The binder covers a surface of the Fels-1 Prophage Protein-like protein, from Pseudomonadota, where a helix, several strands and their neighboring loops present a mix of nonpolar, aromatic and charged side chains. The binder is an antibody Fv, made of a heavy domain (VH) and a light domain (VL).

Target: MKRAWGLLALLGVAACAGAAGSKQALKTPVPGVVCDKYVCADSNGLSAPLTEKYLGKNAGKKLASLGDFDHTQFTFANGIFCDVKEKLCRKDRYYGMDGKRSGAIDQHTTNLLFHPQPAKK

Starting design: VH: EVQLVQSGAEVKKPGSSVKVSCKASGGYSVNVALSWVRQAPGQGLEWMGVILPFYGTTDYAQKFQGRVTITADESTSTAYMELSSLRSEDTAVYYCARTSSDPEIAGLPYWGQGTLVTVSS VL: NFMLTQPHSVSESPGKTVTISCTRSSGGKLGKTVQWYQQRPGSAPTTVIYRNKFRPSGVPDRFSGSIDSSSNSASLTISGLKTEDEADYYCQSYVSGKDQTVFGGGTKLTVL

Backbone model:
């Protein structure tokens, strides 16, 4: 879908994340693809091809040049941590005293990445 | 394995600045954070701040806010810590330390050899 | 303010067991993971425990970590003490869910 930036209205409604630059807003160029300034991911994790497609050749090359690492657990530049195995995004990557992930679920990013919905049918 | 090699010892006068480098073997993944930690003679470990080199984003301990600047040059895999307005209390060994690229491994598994900075009149 | 308190020193005989405490003494509950580092004189710290209880590869199983929520503390336990365990030990945790880090004051372990 070429209306990726139509989700800017959704971001503007839900998050008002554009308020004075403390955290980067995530972008959704198409349903199911989530990007910050540096990387793009889909439900399978960080993707150098998607990063190249939506952020440019240099960004894609930079991600690809990191070699082999686990693309399924990652933190966006705004601090949101996503885990493909868990199918959740959380506000941080840390573990709590019970030995489990303790970051509060970030439902908005979780939905954008793992439960994308077209606007209307 | 990751190796962190720091610049050599320095002797500085009060009121001057010091810039310590930390070169990493290999590049930085999106999951890597690099901290600077100092240790005054006979004292404990003191965290100064962190950079996420892939993003270039930083966070500083309140004590050092306004005096410390942490940067990274991805092309050389080198991080820098600059501490300004030096005082005799800043005499310490300065370590760089970084996280694992595996987000399941918390803490700072990789440390540089340390850089002694002596501040004396 | 978030502070981690450790005893200044502990000592024990070879073959015995020692426990080093790490307590959040102010500013609320110890709600994030605790790491433990060993530092020998003249060397950088090395990890002996991460995420409360896990050992990195190469760390002997006589090192163990635990959490006690009721006392708002973590503990490093070293059983079967060896003279090579003589070192300074630091606990470490996180403050705000960012990569802001706090170390405990450190504990000198003497093996007599």
């Amino acid at each position: 879908m070429k209306r990726a930036w139509g989700l800017l209205a959704l971001l503007g409604v839900a998050a008002c994340a554009g308020a004075a630059g403390s955290k980067q807003a995530l972008k959704t160029p198409v349903p199911g693809v989530v990007c910050d300034k540096y990387v793009c991911a889909d439900s399978n994790g960080l993707s150098a091809p998607l990063t190249e497609k939506y952020l440019g050749k240099n960004a894609g090359k930079k991600l690809a040049s990191l070699g082999d690492f686990d693309h399924t657990q990652f933190t966006f530049a705004n601090g949101i941590f996503c885990d493909v195995k868990e199918k959740l995004c959380r506000k941080d990557r840390y573990y709590g005293m019970d030995g489990k992930r303790s970051g509060a679920i970030d439902q908005h990013t979780t939905n954008l990445l793992f439960h994308p919905q077209p606007a209307k049918k | 394995e990751v190796q962190l090699v720091q610049s050599g010892a320095e002797v500085k006068k009060p009121g001057s600045s010091v810039k310590v480098s930390c070169k990493a073997s290999g590049g930085y993944s999106v999951n890597v954070a690099l901290s600077w930690v100092r240790q005054a003679p006979g004292q404990g470990l003191e965290w100064m701040g962190v950079i996420l080199p892939f993003y270039g984003t930083t966070d500083y301990a309140q004590k050092f806010q306004g005096r410390v600047t942490i940067t990274a040059d991805e092309s050389t895999s080198t991080a820098y810590m600059e501490l300004s307005s030096l005082r005799s209390e800043d005499t310490a060994v300065y370590y760089c330390a970084r996280t694992s690229s595996d987000p399941e491994i918390a803490g700072l598994p990789y440390w540089g050899q340390g850089t002694l900075v002596t501040v004396s009149s | 303010n978030f502070m981690l308190t450790q005893p200044h020193s502990v000592s024990e005989s070879p073959g015995k067991t020692v426990t080093i405490s790490c307590t959040r003494s102010s500013g609320g509950k110890l709600g994030k993971t605790v790491q433990w580092y060993q530092q020998r004189p003249g060397s950088a710290p090395t990890t002996v425990i991460y995420r409360n209880k896990f050992r990195p590869s190469g760390v002997p199983d006589r090192f163990s970590g635990s959490i006690d929520s009721s006392s708002n503390s973590a503990s490093l336990t070293i059983s079967g003490l060896k003279t090579e365990d003589e070192a300074d030990y630091y606990c470490q945790s996180y403050v705000s869910g960012k990569d802001q880090t706090v170390f405990g004051g450190g504990t000198k372990l003497t093996v007599l």

All structures and changes in binding described here are computed, not measured. Numbering is sequential along each chain; binder residues are marked VH or VL, and all others belong to the target. Each mutant is compared with the parent, the best design so far, and its substitutions carry forward only if it is favored.

## VH Asn31Gly

VH Asn31, in CDR-H1, grazes the target's Gln73, Phe74 and Thr75. What happens when VH Asn31Gly removes its side chain?

Prediction: The calculation is indifferent, and the parent stays. The glycine makes no lasting contact, but the binder shifts and VH Val30 meets Leu46. The asparagine's light contacts appear dispensable.

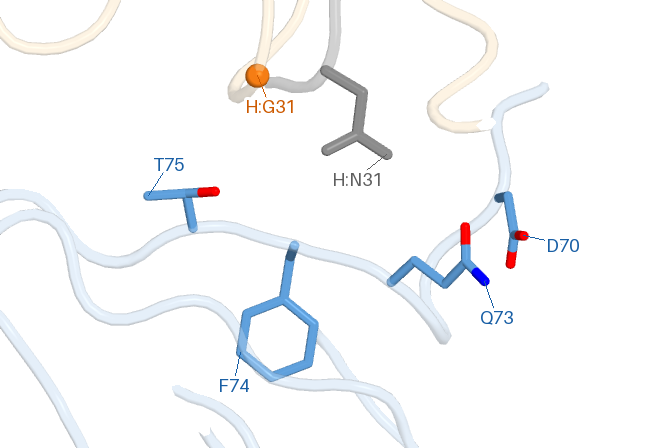
VH Asn31Gly is shown with the old side chain in gray, the new residue in orange and target Asp70, Gln73, Phe74 and Thr75 in blue. The close-ups each come from a single predicted structure, whose polar contacts are dashed; a bond that most other predictions lack is treated as absent in the text.

## VH Ala33Leu

VH Ala33, also in CDR-H1, has no consistent contact with the target. How does the larger side chain of VH Ala33Leu fare?

Prediction: It is favored, and this mutant becomes the parent. The leucine only brushes Arg93 and Tyr94, but a shift brings VH Ser29 against Phe69, VH Val30 against Leu46 and VL Lys32 against Tyr94, while VH Tyr55 loses a backbone hydrogen bond to Tyr38. The benefit may come from this reseating.

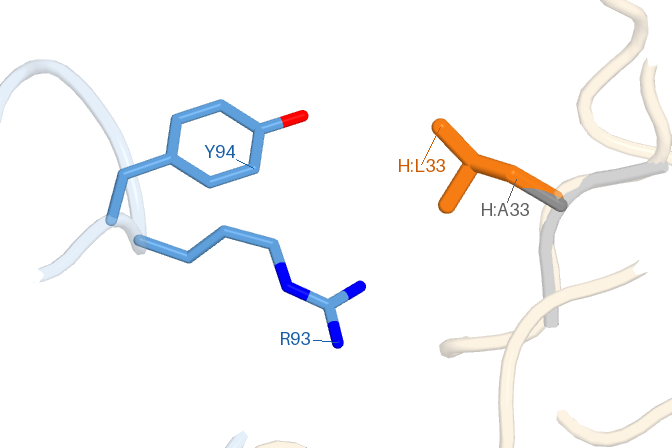
VH Ala33Leu is shown beside target Arg93 and Tyr94.

## VH Phe54Glu

VH Phe54, in CDR-H2, rests against Val39, Lys62 and Leu66, and its backbone hydrogen-bonds to Lys62. What does VH Phe54Glu do?

Prediction: The calculation strongly disfavors it and finds no reliable placement for the binder. A carboxylate is probably a poor replacement for a ring on this largely nonpolar patch, even with a lysine nearby.

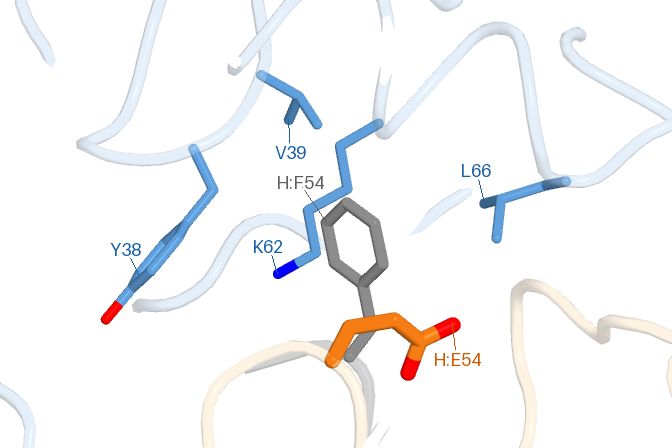
VH Phe54Glu is overlaid on the parent's pose, with target Tyr38, Val39, Lys62 and Leu66.

## VH Ser100Ile

VH Ser100, in CDR-H3, lightly touches Arg93. What follows when VH Ser100Ile makes it branched and nonpolar?

Prediction: This mutant is disfavored. The binder sits differently, with the isoleucine against Leu66 and Phe69, which suggests that the added bulk does not suit the original arrangement.

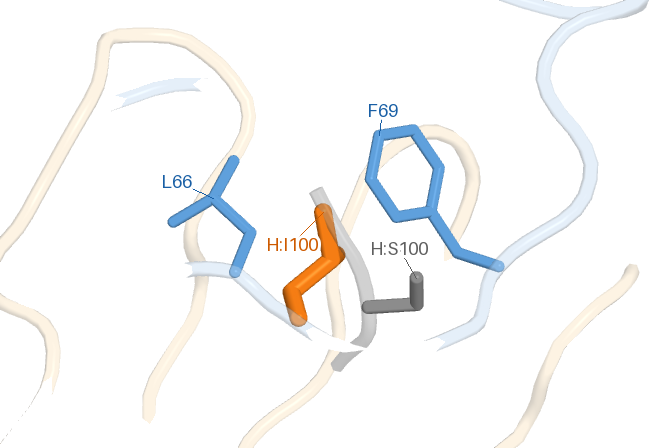
VH Ser100Ile appears with target Leu66 and Phe69.

## VH Ala106Glu

VH Ala106, in CDR-H3, makes no sustained contact with the target. What is the effect of VH Ala106Glu?

Prediction: Strongly favored, this mutant becomes the parent. The glutamate lies against Tyr94 and Tyr95 and hydrogen-bonds to the Tyr95 backbone. As the binder shifts, backbone hydrogen bonds also form from VH Tyr55 to Tyr38 and from VL Gly97 to Asp92. Glutamate likely spans a gap that alanine cannot, using its stem for packing and its tip for bonding.

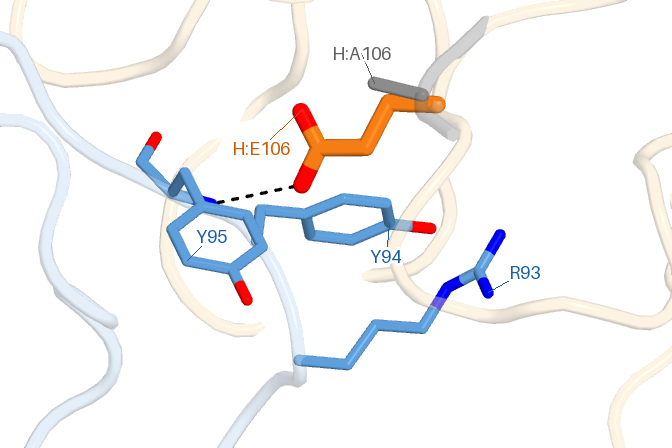
VH Ala106Glu is drawn with target Arg93, Tyr94 and Tyr95.

## VH Glu104Ser

VH Glu104, in CDR-H3, hydrogen-bonds to Gln73 and Tyr95, leans on Tyr95 and forms a salt bridge with Arg101. How does VH Glu104Ser compare?

Prediction: It comes out about even. The serine only skims Tyr95 and Arg101, and VH Tyr55 loses its backbone bond to Tyr38. New contacts may compensate, since VH Pro103 now meets Phe81 and bonds through its backbone to Arg101.

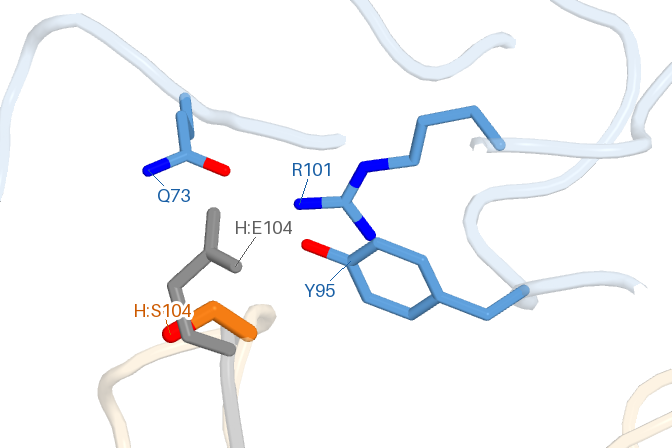
VH Glu104Ser is shown with target Gln73, Tyr95 and Arg101.

## VH Asn31Tyr and VL Thr33Ile

VH Asn31 now hydrogen-bonds to the Gln73 backbone. VL Thr33, in CDR-L1, sits against Tyr95 and bonds to it backbone to backbone. What comes of pairing VH Asn31Tyr with VL Thr33Ile?

Prediction: The pair is strongly disfavored, and no dependable complex emerges. Either larger side chain could crowd a close approach to the target's backbone, but their effects cannot be separated.

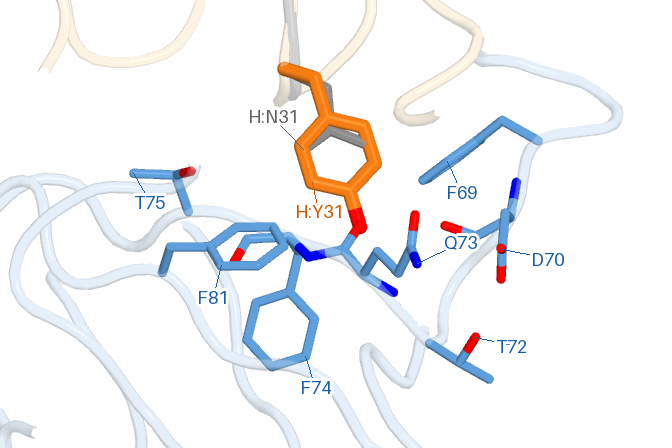
VH Asn31Tyr is overlaid on the parent's pose, with target residues including Asp70, Gln73, Phe74 and Thr75.

## VH Tyr55Asp and VH Pro103Tyr

VH Tyr55, in CDR-H2, nestles against Tyr38, Phe76 and Ala77, with hydrogen bonds to Tyr38 and the Thr75 backbone. VH Pro103 rests on Gln73. How do VH Tyr55Asp and VH Pro103Tyr fare together?

Prediction: The calculation disfavors them heavily and cannot place the binder with confidence. Lost aromatic packing, a bulkier and less constrained CDR-H3, or both may be responsible.

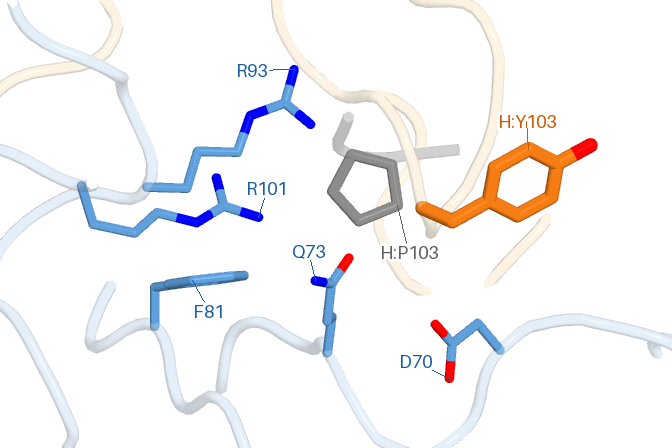
VH Pro103Tyr is overlaid on the parent's pose, with target Asp70, Gln73, Phe81, Arg93 and Arg101.

## VH Asn31Gln

VH Asn31Gln lengthens the amide side chain that bonds to the Gln73 backbone. Does the extra reach matter?

Prediction: The calculation has no real preference. The glutamine bonds to the backbones of Asp70 and Gln73 and lies against Phe74. The cost of ordering a longer side chain may offset the added contacts.

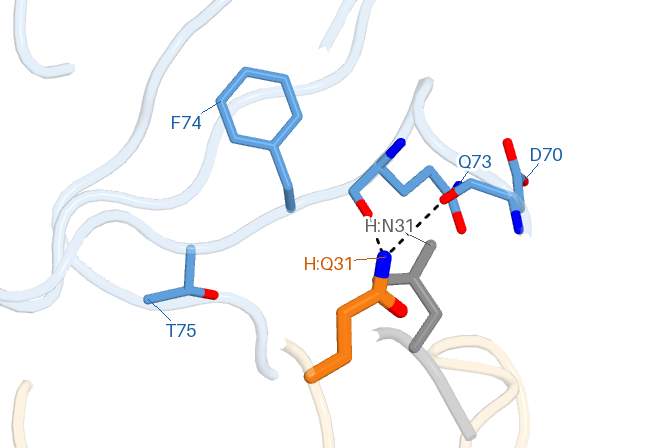
VH Asn31Gln appears beside target Asp70, Gln73, Phe74 and Thr75.

## VL Gly31Glu

VL Gly31, in CDR-L1, makes glancing contact with Tyr95, Gly96, Met97 and Ser102. What does VL Gly31Glu change?

Prediction: The substitution is favored and joins the parent. The glutamate forms a backbone-to-backbone hydrogen bond with Met97. Its charge finds no evident partner, so the gain may come from replacing a flexible glycine and steadying the loop.

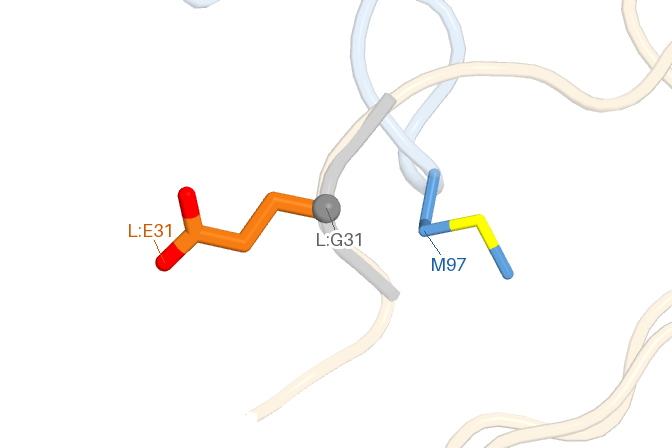
VL Gly31Glu is drawn with target Met97.

## VL Lys32Ser

VL Lys32 forms a salt bridge with Asp92, lies along Tyr94 and hydrogen-bonds to Ser102. What results from VL Lys32Ser?

Prediction: It is disfavored by a wide margin. The serine merely brushes Tyr94, Tyr95 and Met97, and VH Glu104 loses its packing against Tyr95. The lysine's length and positive charge probably both matter.

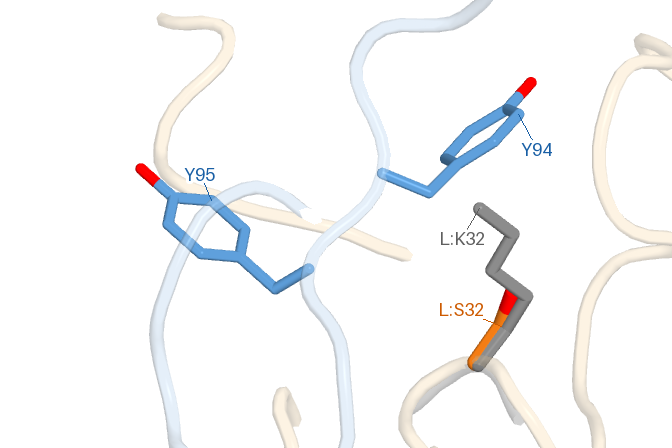
VL Lys32Ser is shown with target Tyr94 and Tyr95.

## VL Glu31Gln

VL Glu31 shares a backbone hydrogen bond with Met97. What if VL Glu31Gln removes the charge but keeps the size?

Prediction: The mutant is neither favored nor disfavored. The glutamine lacks that bond and only grazes Tyr95, Gly96, Met97 and Ser102, so neither the charge nor the bond seems essential.

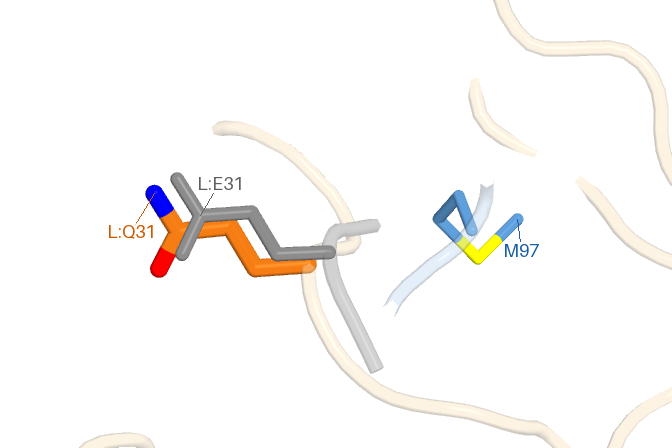
VL Glu31Gln appears with target Met97.

## VH Phe54Asn and VL Glu31His

VH Phe54 covers Val39, Lys62 and Leu66, while VL Glu31 bonds to the Met97 backbone. How does VH Phe54Asn with VL Glu31His compare?

Prediction: The calculation strongly disfavors the combination. The asparagine scarcely reaches Lys62 and Leu66, and the histidine skims Tyr95, Gly96 and Met97. Losing the phenyl ring is the likelier cause, given VH Phe54Glu, though the histidine may contribute.

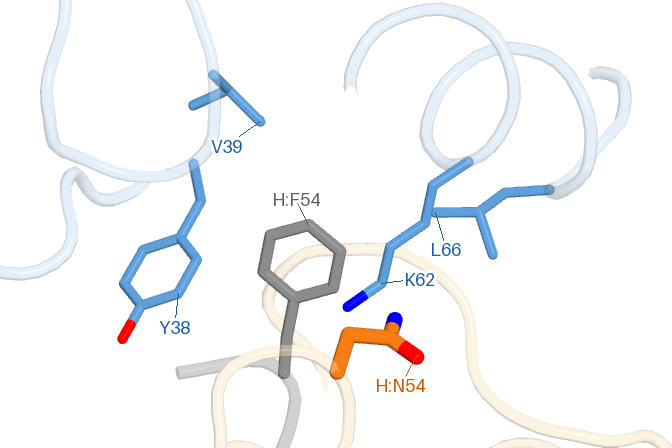
VH Phe54Asn is drawn with target Tyr38, Val39, Lys62 and Leu66.

## VH Glu106Val and VL Gly97Tyr

VH Glu106 contacts Tyr94 and Tyr95 and bonds to the latter's backbone. VL Gly97, in CDR-L3, makes a backbone hydrogen bond to Asp92. What do VH Glu106Val and VL Gly97Tyr do together?

Prediction: They are disfavored. The valine keeps only the packing against Tyr95, while the new tyrosine retains the Asp92 bond and lies against Lys91, Asp92 and Ala104. A salt bridge forms between VL Asp99 and Arg93, but the one between VH Glu104 and Arg101 breaks. The lost VH Glu106 contacts may outweigh the gains, although neither substitution is tested alone.

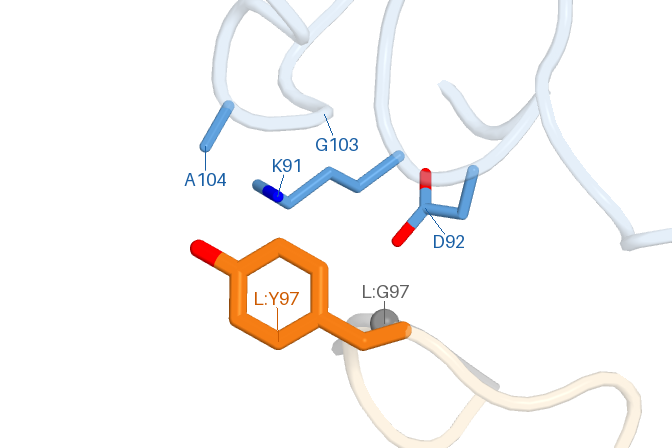
VL Gly97Tyr is shown with target Lys91, Asp92, Gly103 and Ala104.

## VH Tyr28Phe and VH Ser29Arg

In CDR-H1, VH Tyr28 lightly touches Leu66, and VH Ser29 now only grazes Leu66 and Phe69. What follows from VH Tyr28Phe with VH Ser29Arg?

Prediction: The calculation disfavors this mutant. The phenylalanine still only brushes Leu66, the arginine bonds to that residue's backbone, and VH Val30 moves against it too. These contacts do not explain the decline.

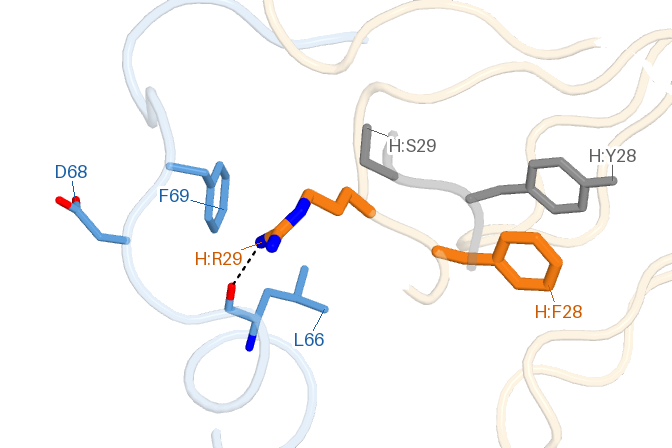
VH Tyr28Phe and VH Ser29Arg appear with target Leu66, Asp68 and Phe69.

## VH Tyr28Lys and VL Thr33Ser

VH Tyr28 skims Leu66, and VL Thr33 holds Tyr95 through packing and a backbone hydrogen bond. How do VH Tyr28Lys and VL Thr33Ser fare?

Prediction: The pair is favored, and both enter the parent. The lysine settles against Leu66, while the serine keeps both Tyr95 interactions. VH Phe54 reaches Leu63 and VH Asn31 bonds to the Thr75 backbone, though VH Tyr55 loses packing against Thr75. A closer fit at the helix may help, but neither substitution can be credited alone.

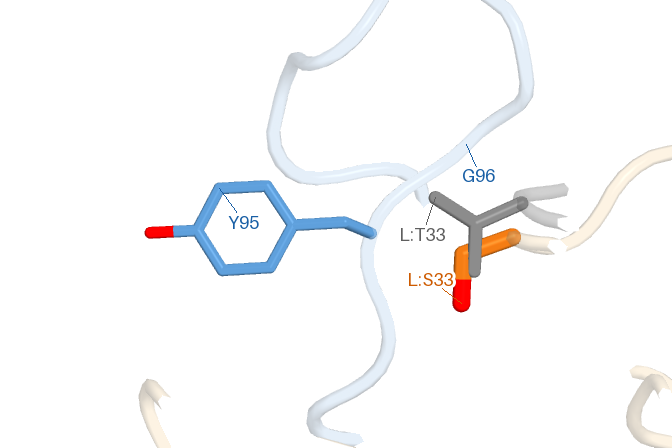
VL Thr33Ser is drawn with target Tyr95 and Gly96.

## VL Leu30Ile and VL Glu31Asp

VL Leu30 rests on Met97, and in this parent VL Glu31 only brushes Tyr95, Gly96, Met97 and Ser102. What is the effect of VL Leu30Ile with VL Glu31Asp?

Prediction: The result is about level, and the parent stays. Both new residues repeat the old contacts despite a shift in the binder, suggesting that these positions tolerate conservative changes.

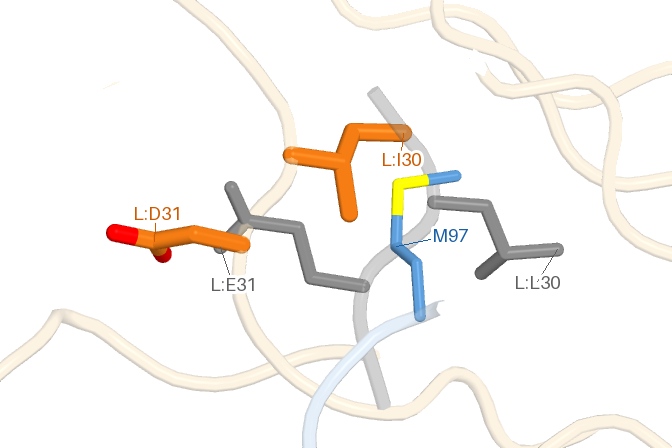
VL Leu30Ile and VL Glu31Asp are shown with target Met97.

## The overall best and what the target wants

The best design carries VH Tyr28Lys, VH Ala33Leu, VH Ala106Glu, VL Gly31Glu and VL Thr33Ser. The calculation strongly favors it over the start and models its interface with confidence.

Final design: VH: EVQLVQSGAEVKKPGSSVKVSCKASGGKSVNVLLSWVRQAPGQGLEWMGVILPFYGTTDYAQKFQGRVTITADESTSTAYMELSSLRSEDTAVYYCARTSSDPEIEGLPYWGQGTLVTVSS VL: NFMLTQPHSVSESPGKTVTISCTRSSGGKLEKSVQWYQQRPGSAPTTVIYRNKFRPSGVPDRFSGSIDSSSNSASLTISGLKTEDEADYYCQSYVSGKDQTVFGGGTKLTVL

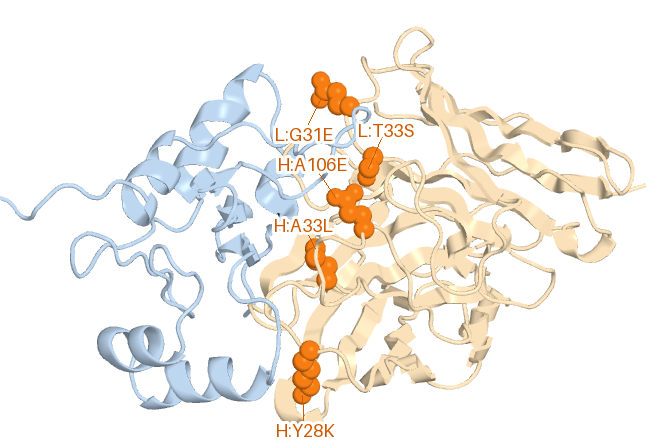
The final complex shows the target in pale blue, the binder in pale orange and side chains that differ from the start as orange spheres.

The predictions favor a binder that holds two regions of this target. On the helix and the neighboring nonpolar surface, they favor aromatic rings: VH Phe54 against Val39, Lys62, Leu63 and Leu66, and probably VH Tyr55 against Tyr38, Phe76 and Ala77. On the loop from Asp92 to Ser102, they favor long side chains with polar tips: VL Lys32 paired with Asp92, and VH Glu106 lying against Tyr94 and Tyr95 while bonding to the backbone.

Around these anchors, the calculation prefers leucine to alanine at VH 33, glutamate or glutamine to glycine at VL 31, and lysine at VH 28 together with serine at VL 33. It tolerates glycine or glutamine at VH 31 and serine at VH 104, so a well-connected residue is not always indispensable.

The predictions argue against a polar replacement for VH Phe54, a short side chain in place of VL Lys32, and isoleucine at VH 100. They also disfavor enlarging VH 31 and VL 33 together, or removing the VH Tyr55 ring while adding one at VH 103.